# Designing a nanobody against SsrA-binding protein

The target is SsrA-binding protein, which works with tmRNA to rescue stalled bacterial ribosomes. The site is mostly a patch of beta strands carrying both hydrophobic and charged side chains, bordered by a helix and the N-terminal loop.

Target sequence: MVGRALEPSIQSISKNRKAHMRFTVLEAFEAGIVLKGFEVKSLRDGKVSLEEGVVRIDRGEAFLMNVHIPPYKHISHNVEYEPTRTRKLLMHREQINKISAQAQAKGLALFPLELYFKNGRAKVAVGMGKGKKAQDQREDIKKRDAEREIRRI

Starting nanobody: EVQLVESGGGLVQPGGSLRLSCAASGRTFGILAMAWYRQAPGKGRELVAGILGGTITLYADSVKGRFTISRDNAKNTLYLQMNSLRPEDTAVYYCAASKRNLDVLNLDREENYDYWGQGTLVTVSS

Structure prediction before any mutation:
Amino acid sequence: MVGRALEPSIQSISKNRKAHMRFTVLEAFEAGIVLKGFEVKSLRDGKVSLEEGVVRIDRGEAFLMNVHIPPYKHISHNVEYEPTRTRKLLMHREQINKISAQAQAKGLALFPLELYFKNGRAKVAVGMGKGKKAQDQREDIKKRDAEREIRRI
Amino acid sequence: EVQLVESGGGLVQPGGSLRLSCAASGRTFGILAMAWYRQAPGKGRELVAGILGGTITLYADSVKGRFTISRDNAKNTLYLQMNSLRPEDTAVYYCAASKRNLDVLNLDREENYDYWGQGTLVTVSS
């Protein structure tokens, strides 16, 4: 007997809340992320900032930069830890090559959209998009405010 | 305005396979999220699979491992490869799309999809 269809379960860790204000997101990709064991524990506390994050492709590998993962509270005092250390992203080489070619050809930025657990593993949604001008960012804020006003009625 | 047209439905024996297609046309710029929903007779509409961008996917537990969602952004076409079909997969299958700024957790919320196709019937005869 087939059971009832259930909604899939994904556990959000952090969202880049300014990504859609800063960028027109044209494409998104899932990547794994190489973490230290204590970083995985720290992620479960959910206090990670993605807003300054940048994704960079270098010599056929993808990296997540400028993402702050706080030290786990029980980390040994003799472990040196840089919370914003550069972290390797895990994607198939074919995907990395395609993304690199697209981003270079169209002058697009790569950035983290969301960090989440999927089937118990940490994943990063990587966005690819074009930067917005300050005028466009203000227009997006106005639309969001107007939508909130309508809902209150 | 965005129009979505599904195709590829039909009658198939249990254990068989079908590939559904959904062509998007009109003002398709800005569609980042797409999904397949289904509705069996007498039941509510339920998520089958969702996709954010080109590779971020989400599946209902009942189809995981059997169905594969994919998207060709250049052609604005969404696909659902359905393998190992069962009689309980019998339903009308709908293509859905959103221009909203969805995150991964919100792919399974039906109310976040503003554009819907008319549906294609899949019948799995036991």

Every structure described here, and every gain or loss, is a computational estimate and has not been measured. Residues are numbered sequentially along each chain, without an antibody numbering scheme.

In the starting model, the binder's CDR2 lies along target residues Glu27 to Glu30. Its CDR3 reaches the target's Ile10, Lys15, His20, Glu114 and Tyr116, while CDR1 rests against target residues Val25 to Glu27.

## CDR2 and CDR3 on the strands and helix

With L52M+N101W, the modelled interaction gets weaker. Binder Leu52 originally just grazes target Ala28, and binder Asn101 hydrogen-bonds to target His20. The mutant cannot be placed reliably on the target, so there are no new contacts to tell us which substitution is responsible.

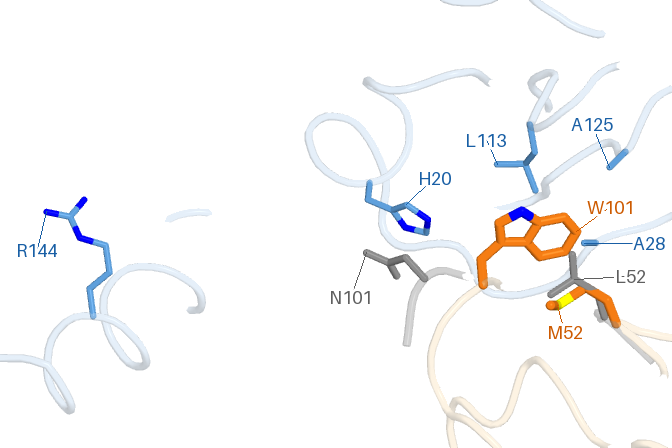
L52M+N101W near target His20, Ala28 and Leu113, with old side chains in gray, new ones in orange and target residues in blue. These views use one predicted model apiece and draw its polar contacts as dashes; the description keeps to bonds found in a majority of the models.

I56Y+D108F makes the modelled interaction much weaker than the start. Binder Ile56 nestles among target Ala28, Phe29, Glu30 and Ala125, whereas binder Asp108 has no consistent partner at this stage. No dependable binding mode emerges. Tyrosine may be too bulky for the isoleucine's niche, though the pair leaves that unresolved.

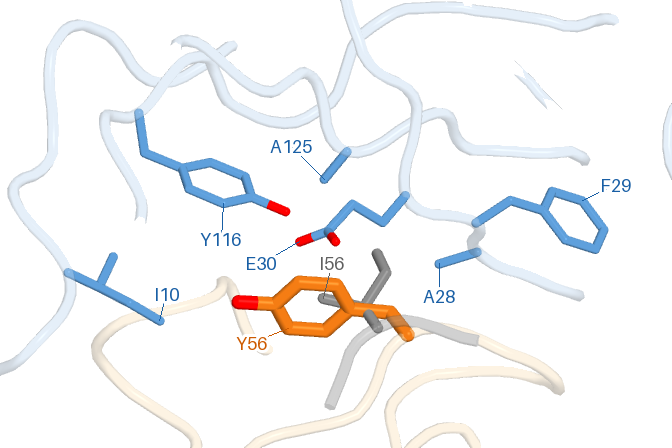
I56Y among target Ala28, Phe29, Glu30 and Ala125.

The modelled interface improves with N101W+V104I, which becomes the best design so far. Binder Trp101 gives up the asparagine's hydrogen bond but spreads its ring across target His20, Ala28 and Leu113. Binder Ile104, one carbon larger than valine, still sits against target Ile10 and Tyr116 and keeps the backbone hydrogen bond to Glu114. Covering more nonpolar surface plausibly outweighs some lost packing by CDR1 and binder Leu105, but neither substitution can be credited alone.

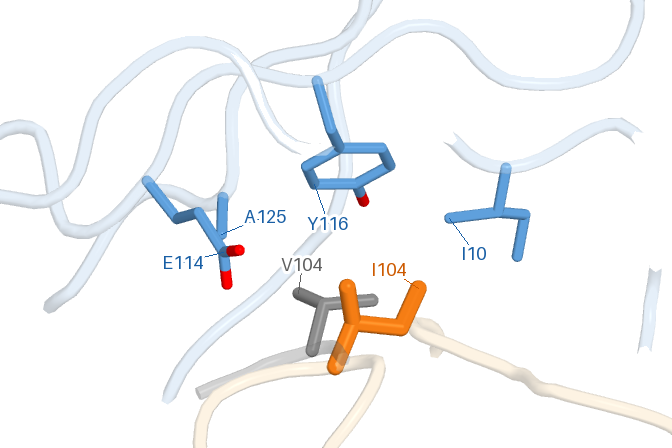
V104I beside target Ile10, Glu114 and Tyr116.

Add L58E, and the modelled interface deteriorates sharply. Binder Leu58 only brushes target Glu7 and Ile10 here, yet the mutant has no convincing docked arrangement. A carboxylate would probably be uncomfortable between an acidic neighbour and a hydrophobic one.

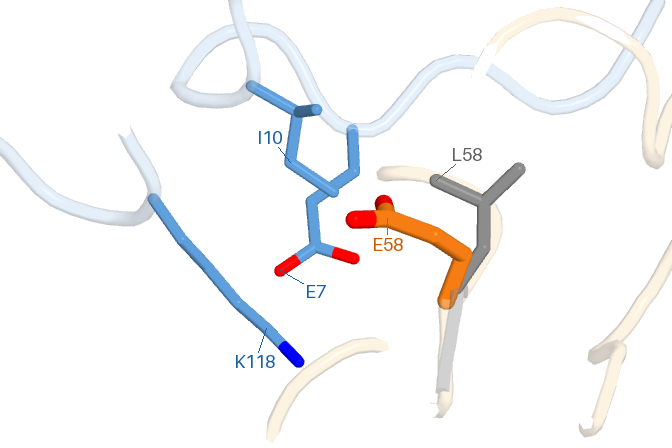
L58E laid onto the earlier design's pose, near target Glu7, Ile10 and Lys118.

D103P strengthens the modelled interaction and is carried forward. Binder Asp103 forms a salt bridge with target Lys15, but also lies close to the negative charge of target Glu114. Proline keeps the packing against Lys15 without that repulsion, and its ring may also steady CDR3. Elsewhere, binder Tyr59 gains contact with target Glu7, while binder Trp101 loses touch with target Ala28.

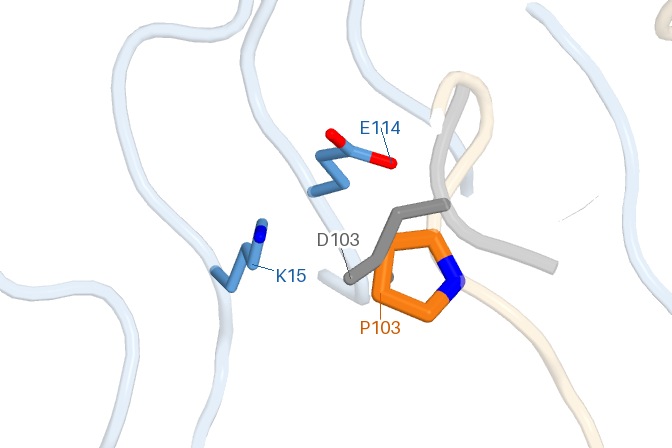
D103P next to target Lys15 and Glu114.

For L58Q+P103N, the modelled interaction is much weaker. In the best design so far, binder Leu58 leans on target Leu6 and Glu7, and binder Pro103 on target Lys15. With polar amides at both positions, the model finds no reliable placement. Lost nonpolar packing is a reasonable guess, but either substitution could account for it.

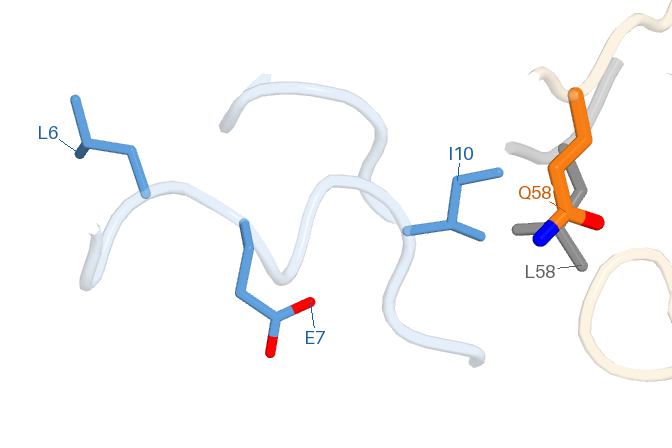
L58Q with target Leu6, Glu7 and Ile10.

R27N+I56T causes a large deterioration of the modelled interface. Binder Arg27, in CDR1, has no lasting contact with the target, while threonine at binder position 56 would bring a smaller, more polar side chain to the niche by target Phe29 and Ala125. That makes I56T the likelier culprit, although the substitutions are not separated and the mutant's pose is uncertain.

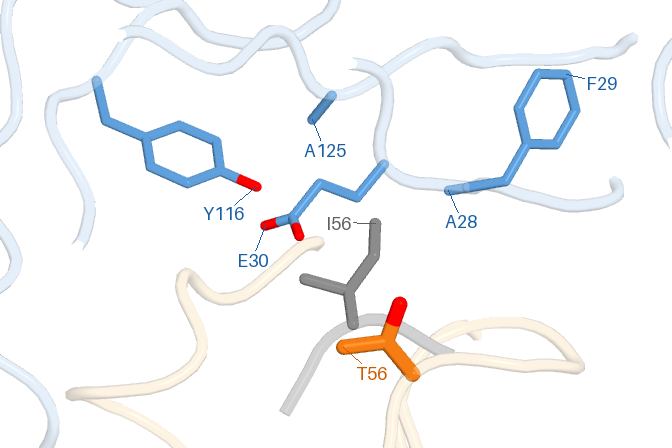
I56T facing target Ala28, Phe29, Glu30 and Ala125.

## Along the target's N-terminal loop

The modelled interaction weakens with T57F+D108Y. Binder position 57 keeps its backbone hydrogen bond to target Lys118. Binder Asp108, however, by now touches target Arg4 and Leu6 and forms a salt bridge with the arginine, and tyrosine finds no stable contact in its place. Binder Leu58 and Tyr59 also lose contacts with target Leu6 and Glu7, suggesting a looser hold on this loop.

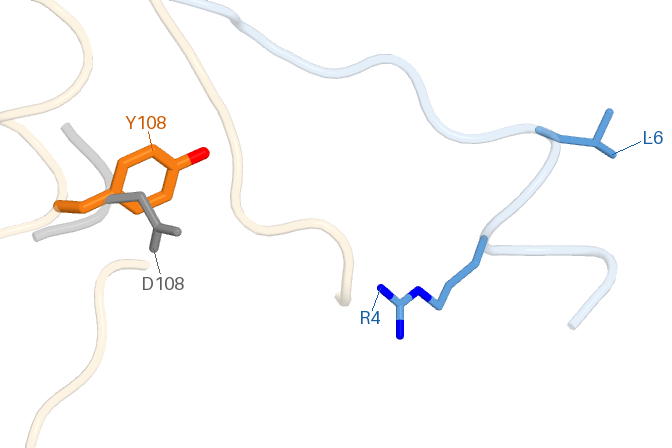
D108Y near target Arg4 and Leu6.

L58W+D108T leaves the modelled interaction far weaker. Despite its size, binder Trp58 only skims target Ile10, abandoning leucine's contacts with Leu6 and Glu7. Binder Thr108 loses the salt bridge and hardly reaches target Leu6. CDR2 gains contacts at target Glu27 and Ala28, but these apparently cannot offset the losses, which include the backbone hydrogen bonds from binder Tyr59 to target Glu7.

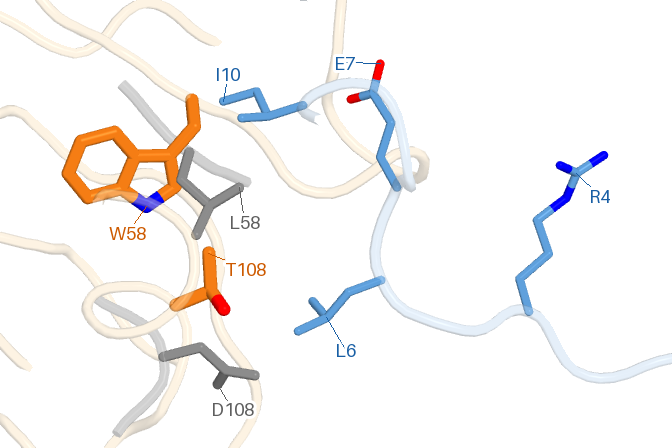
L58W+D108T alongside target Arg4, Leu6, Glu7 and Ile10.

## Around target Leu113

With W101V+I104F, the modelled interface deteriorates severely. Beforehand, binder Trp101 rests on target Leu113, and binder Ile104 fits against target Ile10 and Tyr116. Valine may be too short for the first job and phenylalanine too large for the second, but there is no trustworthy pose in which to check either idea.

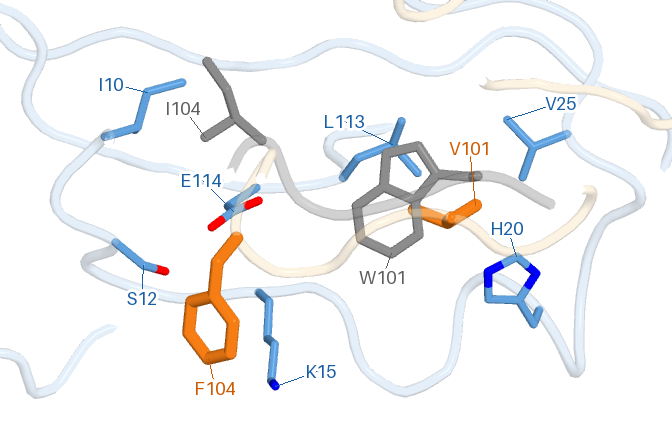
W101V+I104F with target Ile10, His20, Leu113 and Glu114.

Y59R+W101K greatly weakens the modelled interaction. It replaces two binder aromatics, Tyr59 against target Glu7 and Trp101 against target Leu113, with flexible cations, and no well-defined complex results. Although the site carries several glutamates, positive charge seems a poor replacement for ring packing in at least one of these positions.

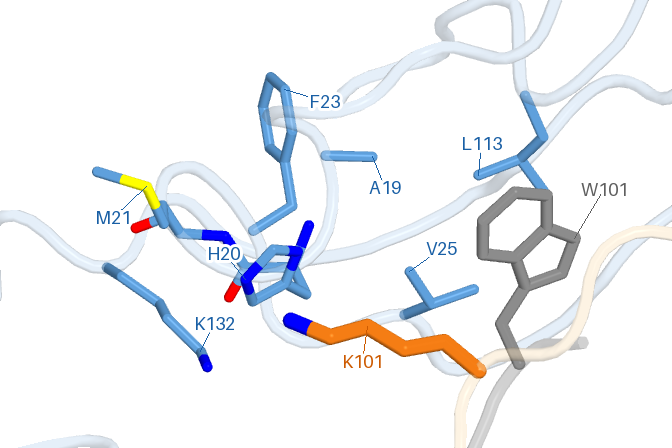
W101K laid onto the earlier design's pose, near target Ala19, His20, Val25 and Leu113.

The modelled interaction gets much weaker with G53Y. Binder Gly53 scarcely meets target Ala28, whereas tyrosine lies across target Val25, Glu27, Ala28 and Leu113, and binder Thr55 gains a hydrogen bond to the Ala28 backbone. Meanwhile, binder Leu32 loses target Val25 and Leu26, and binder Tyr59 loses a hydrogen bond to target Glu7. The new ring appears to make its contacts by displacing more useful ones.

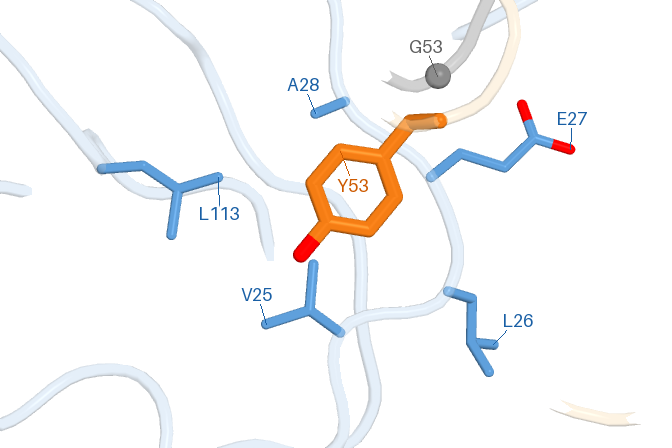
G53Y among target Val25, Leu26, Glu27, Ala28 and Leu113.

## CDR2 and CDR3 across the loop and strands

L58M makes the modelled interface deteriorate markedly. Binder Met58 touches target Leu6 and Ile10 instead of Leu6 and Glu7, the nanobody shifts, and binder Tyr59 loses both its packing and its backbone hydrogen bonds with target Glu7. Hydrophobicity alone is evidently not enough here. Taken with the other replacements at position 58, this suggests that leucine's size and branched shape help align the neighbouring backbone.

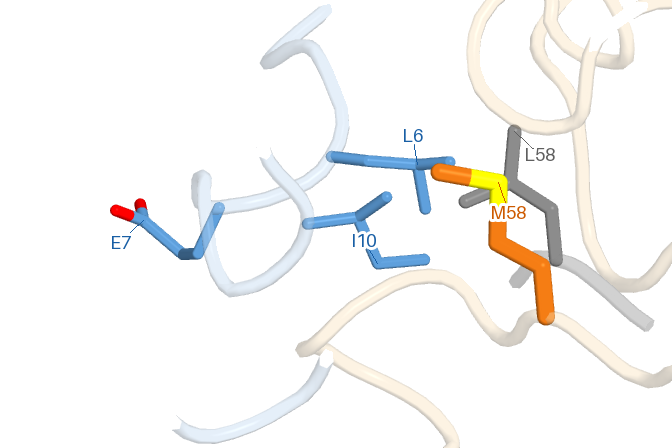
L58M beside target Leu6, Glu7 and Ile10.

With L52M+D108N, the modelled interaction gets much stronger, and both substitutions join the best design so far. The longer binder Met52 settles against target Ala28, which leucine only grazed. Binder Asn108 stays on target Leu6 but gives up the salt bridge to Arg4. New hydrogen bonds link the backbones of binder Gly54 and target Ala28, and join binder Thr57 to target Lys118, while binder Trp101 reaches target Ala19.

The whole interface seems to seat better, though each substitution's share is unknown. L52M was also in the unfavourable pair with N101W, so its value may depend on the surrounding sequence.

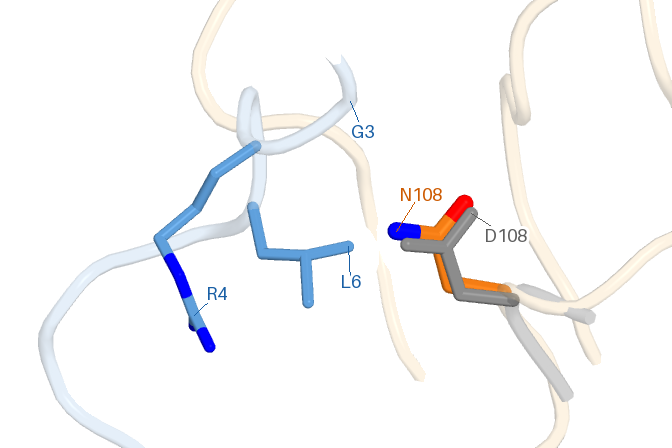
D108N near target Gly3, Arg4 and Leu6.

T57Y+L105F gives a much weaker modelled interaction. Binder Phe105 extends leucine's contact with target Ile10 to Gln11 and Ser12. Binder Tyr57 keeps the backbone hydrogen bond to target Lys118 but loses the one made by threonine's side chain. Binder Met52, Tyr59 and Trp101 also lose contacts, with target Ala28, Glu7 and Ala19 respectively, so added bulk at one or both positions probably disturbs the wider fit.

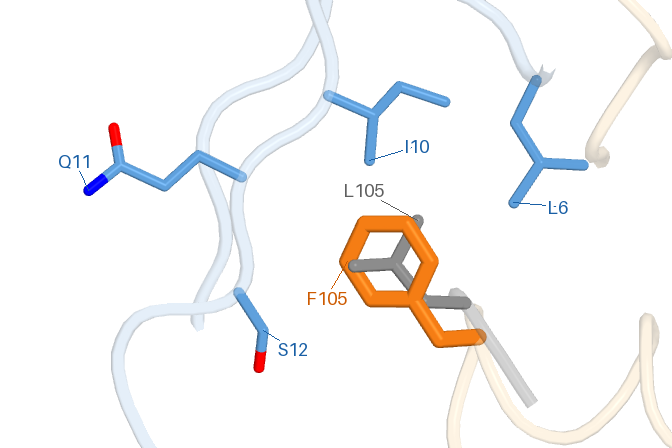
L105F with target Leu6, Ile10, Gln11 and Ser12.

The reversion P103D weakens the modelled interaction. Binder Asp103 regains its salt bridge with target Lys15, along with its closeness to target Glu114. Binder Leu58 slips off target Glu7, and binder Trp101 off target Ala19. Proline is thus preferred in two backgrounds, suggesting that the salt bridge does not repay the nearby repulsion, the extra loop flexibility, or both.

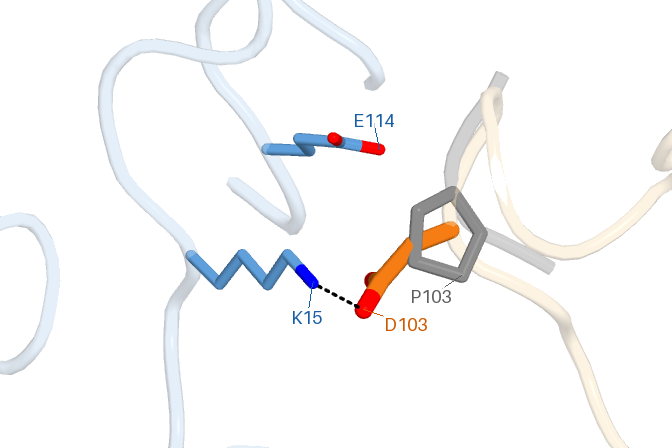
P103D beside target Lys15 and Glu114.

Under M52T, the modelled interface deteriorates substantially. The short threonine no longer reaches target Ala28, and binder Gly54, Thr55 and Thr57 lose hydrogen bonds to target Ala28, Glu30 and Lys118, respectively. This single substitution supports the idea that methionine's reach helps seat CDR2, though it does not tell us how much Asn108 contributes.

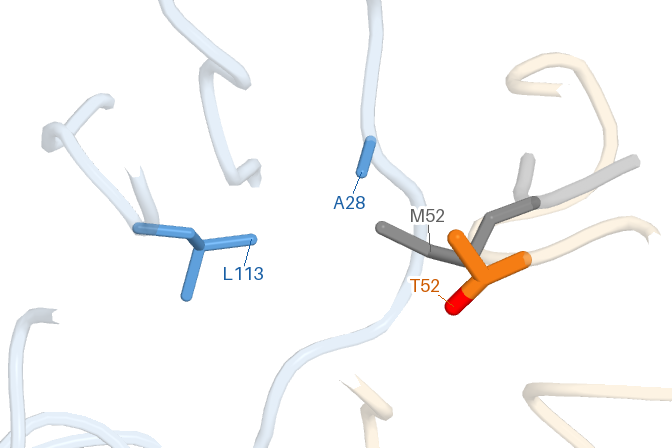
M52T near target Ala28 and Leu113.

## What the target wants from a binder

The best design overall carries L52M+N101W+D103P+V104I+D108N. Its modelled interaction is much stronger than that of the starting nanobody, and its interface is predicted with confidence.

Final nanobody: EVQLVESGGGLVQPGGSLRLSCAASGRTFGILAMAWYRQAPGKGRELVAGIMGGTITLYADSVKGRFTISRDNAKNTLYLQMNSLRPEDTAVYYCAASKRWLPILNLNREENYDYWGQGTLVTVSS

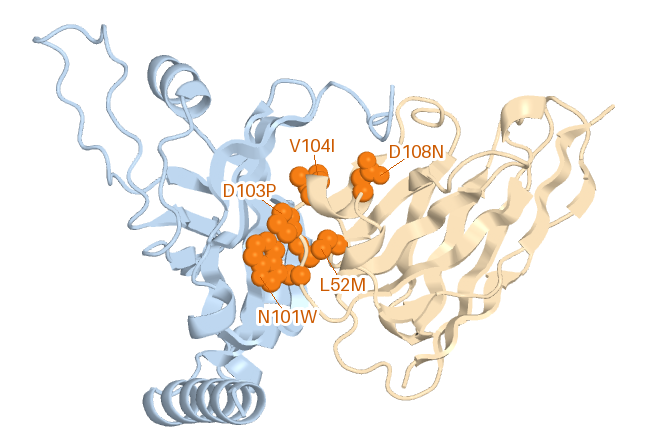
The whole final complex, with the target in pale blue, the binder in pale orange and side chains that differ from the start as orange spheres.

In CDR2, the predictions favor close nonpolar packing that supports hydrogen bonds. Binder Met52 reaches target Ala28, and binder Ile56 fills the niche by target Phe29 and Ala125. Position 53 is best left as glycine, while binder Gly54, Thr55 and Thr57 bond to target Glu27, Ala28, Glu30 and Lys118.

At the N-terminal loop, they favor leucine at binder position 58, next to the backbone pairing of binder Tyr59 with target Glu7. A neutral Asn108 on the binder suffices against target Leu6. The framework helps too: binder Asp61 pairs with the backbone of target Ala5, and binder Lys64 forms a salt bridge with target Glu7.

In CDR3, the favored combination puts a large aromatic, Trp101, over target Ala19, His20, Val25 and Leu113, with a hydrogen bond to His20 in the final model. It places uncharged Pro103 against target Lys15, and aliphatic Ile104 and Leu105 on target Ile10.

The predictions argue against acidic side chains at binder positions 58 and 103, a short side chain at 52 and a bulky one at 53. Aromatics at 57 and replacements for Ile56 or Trp101 also fare poorly, though only paired substitutions test them. Above all, avoid gaining a local contact or salt bridge at the cost of the hydrogen bonds that align CDR2 with the target.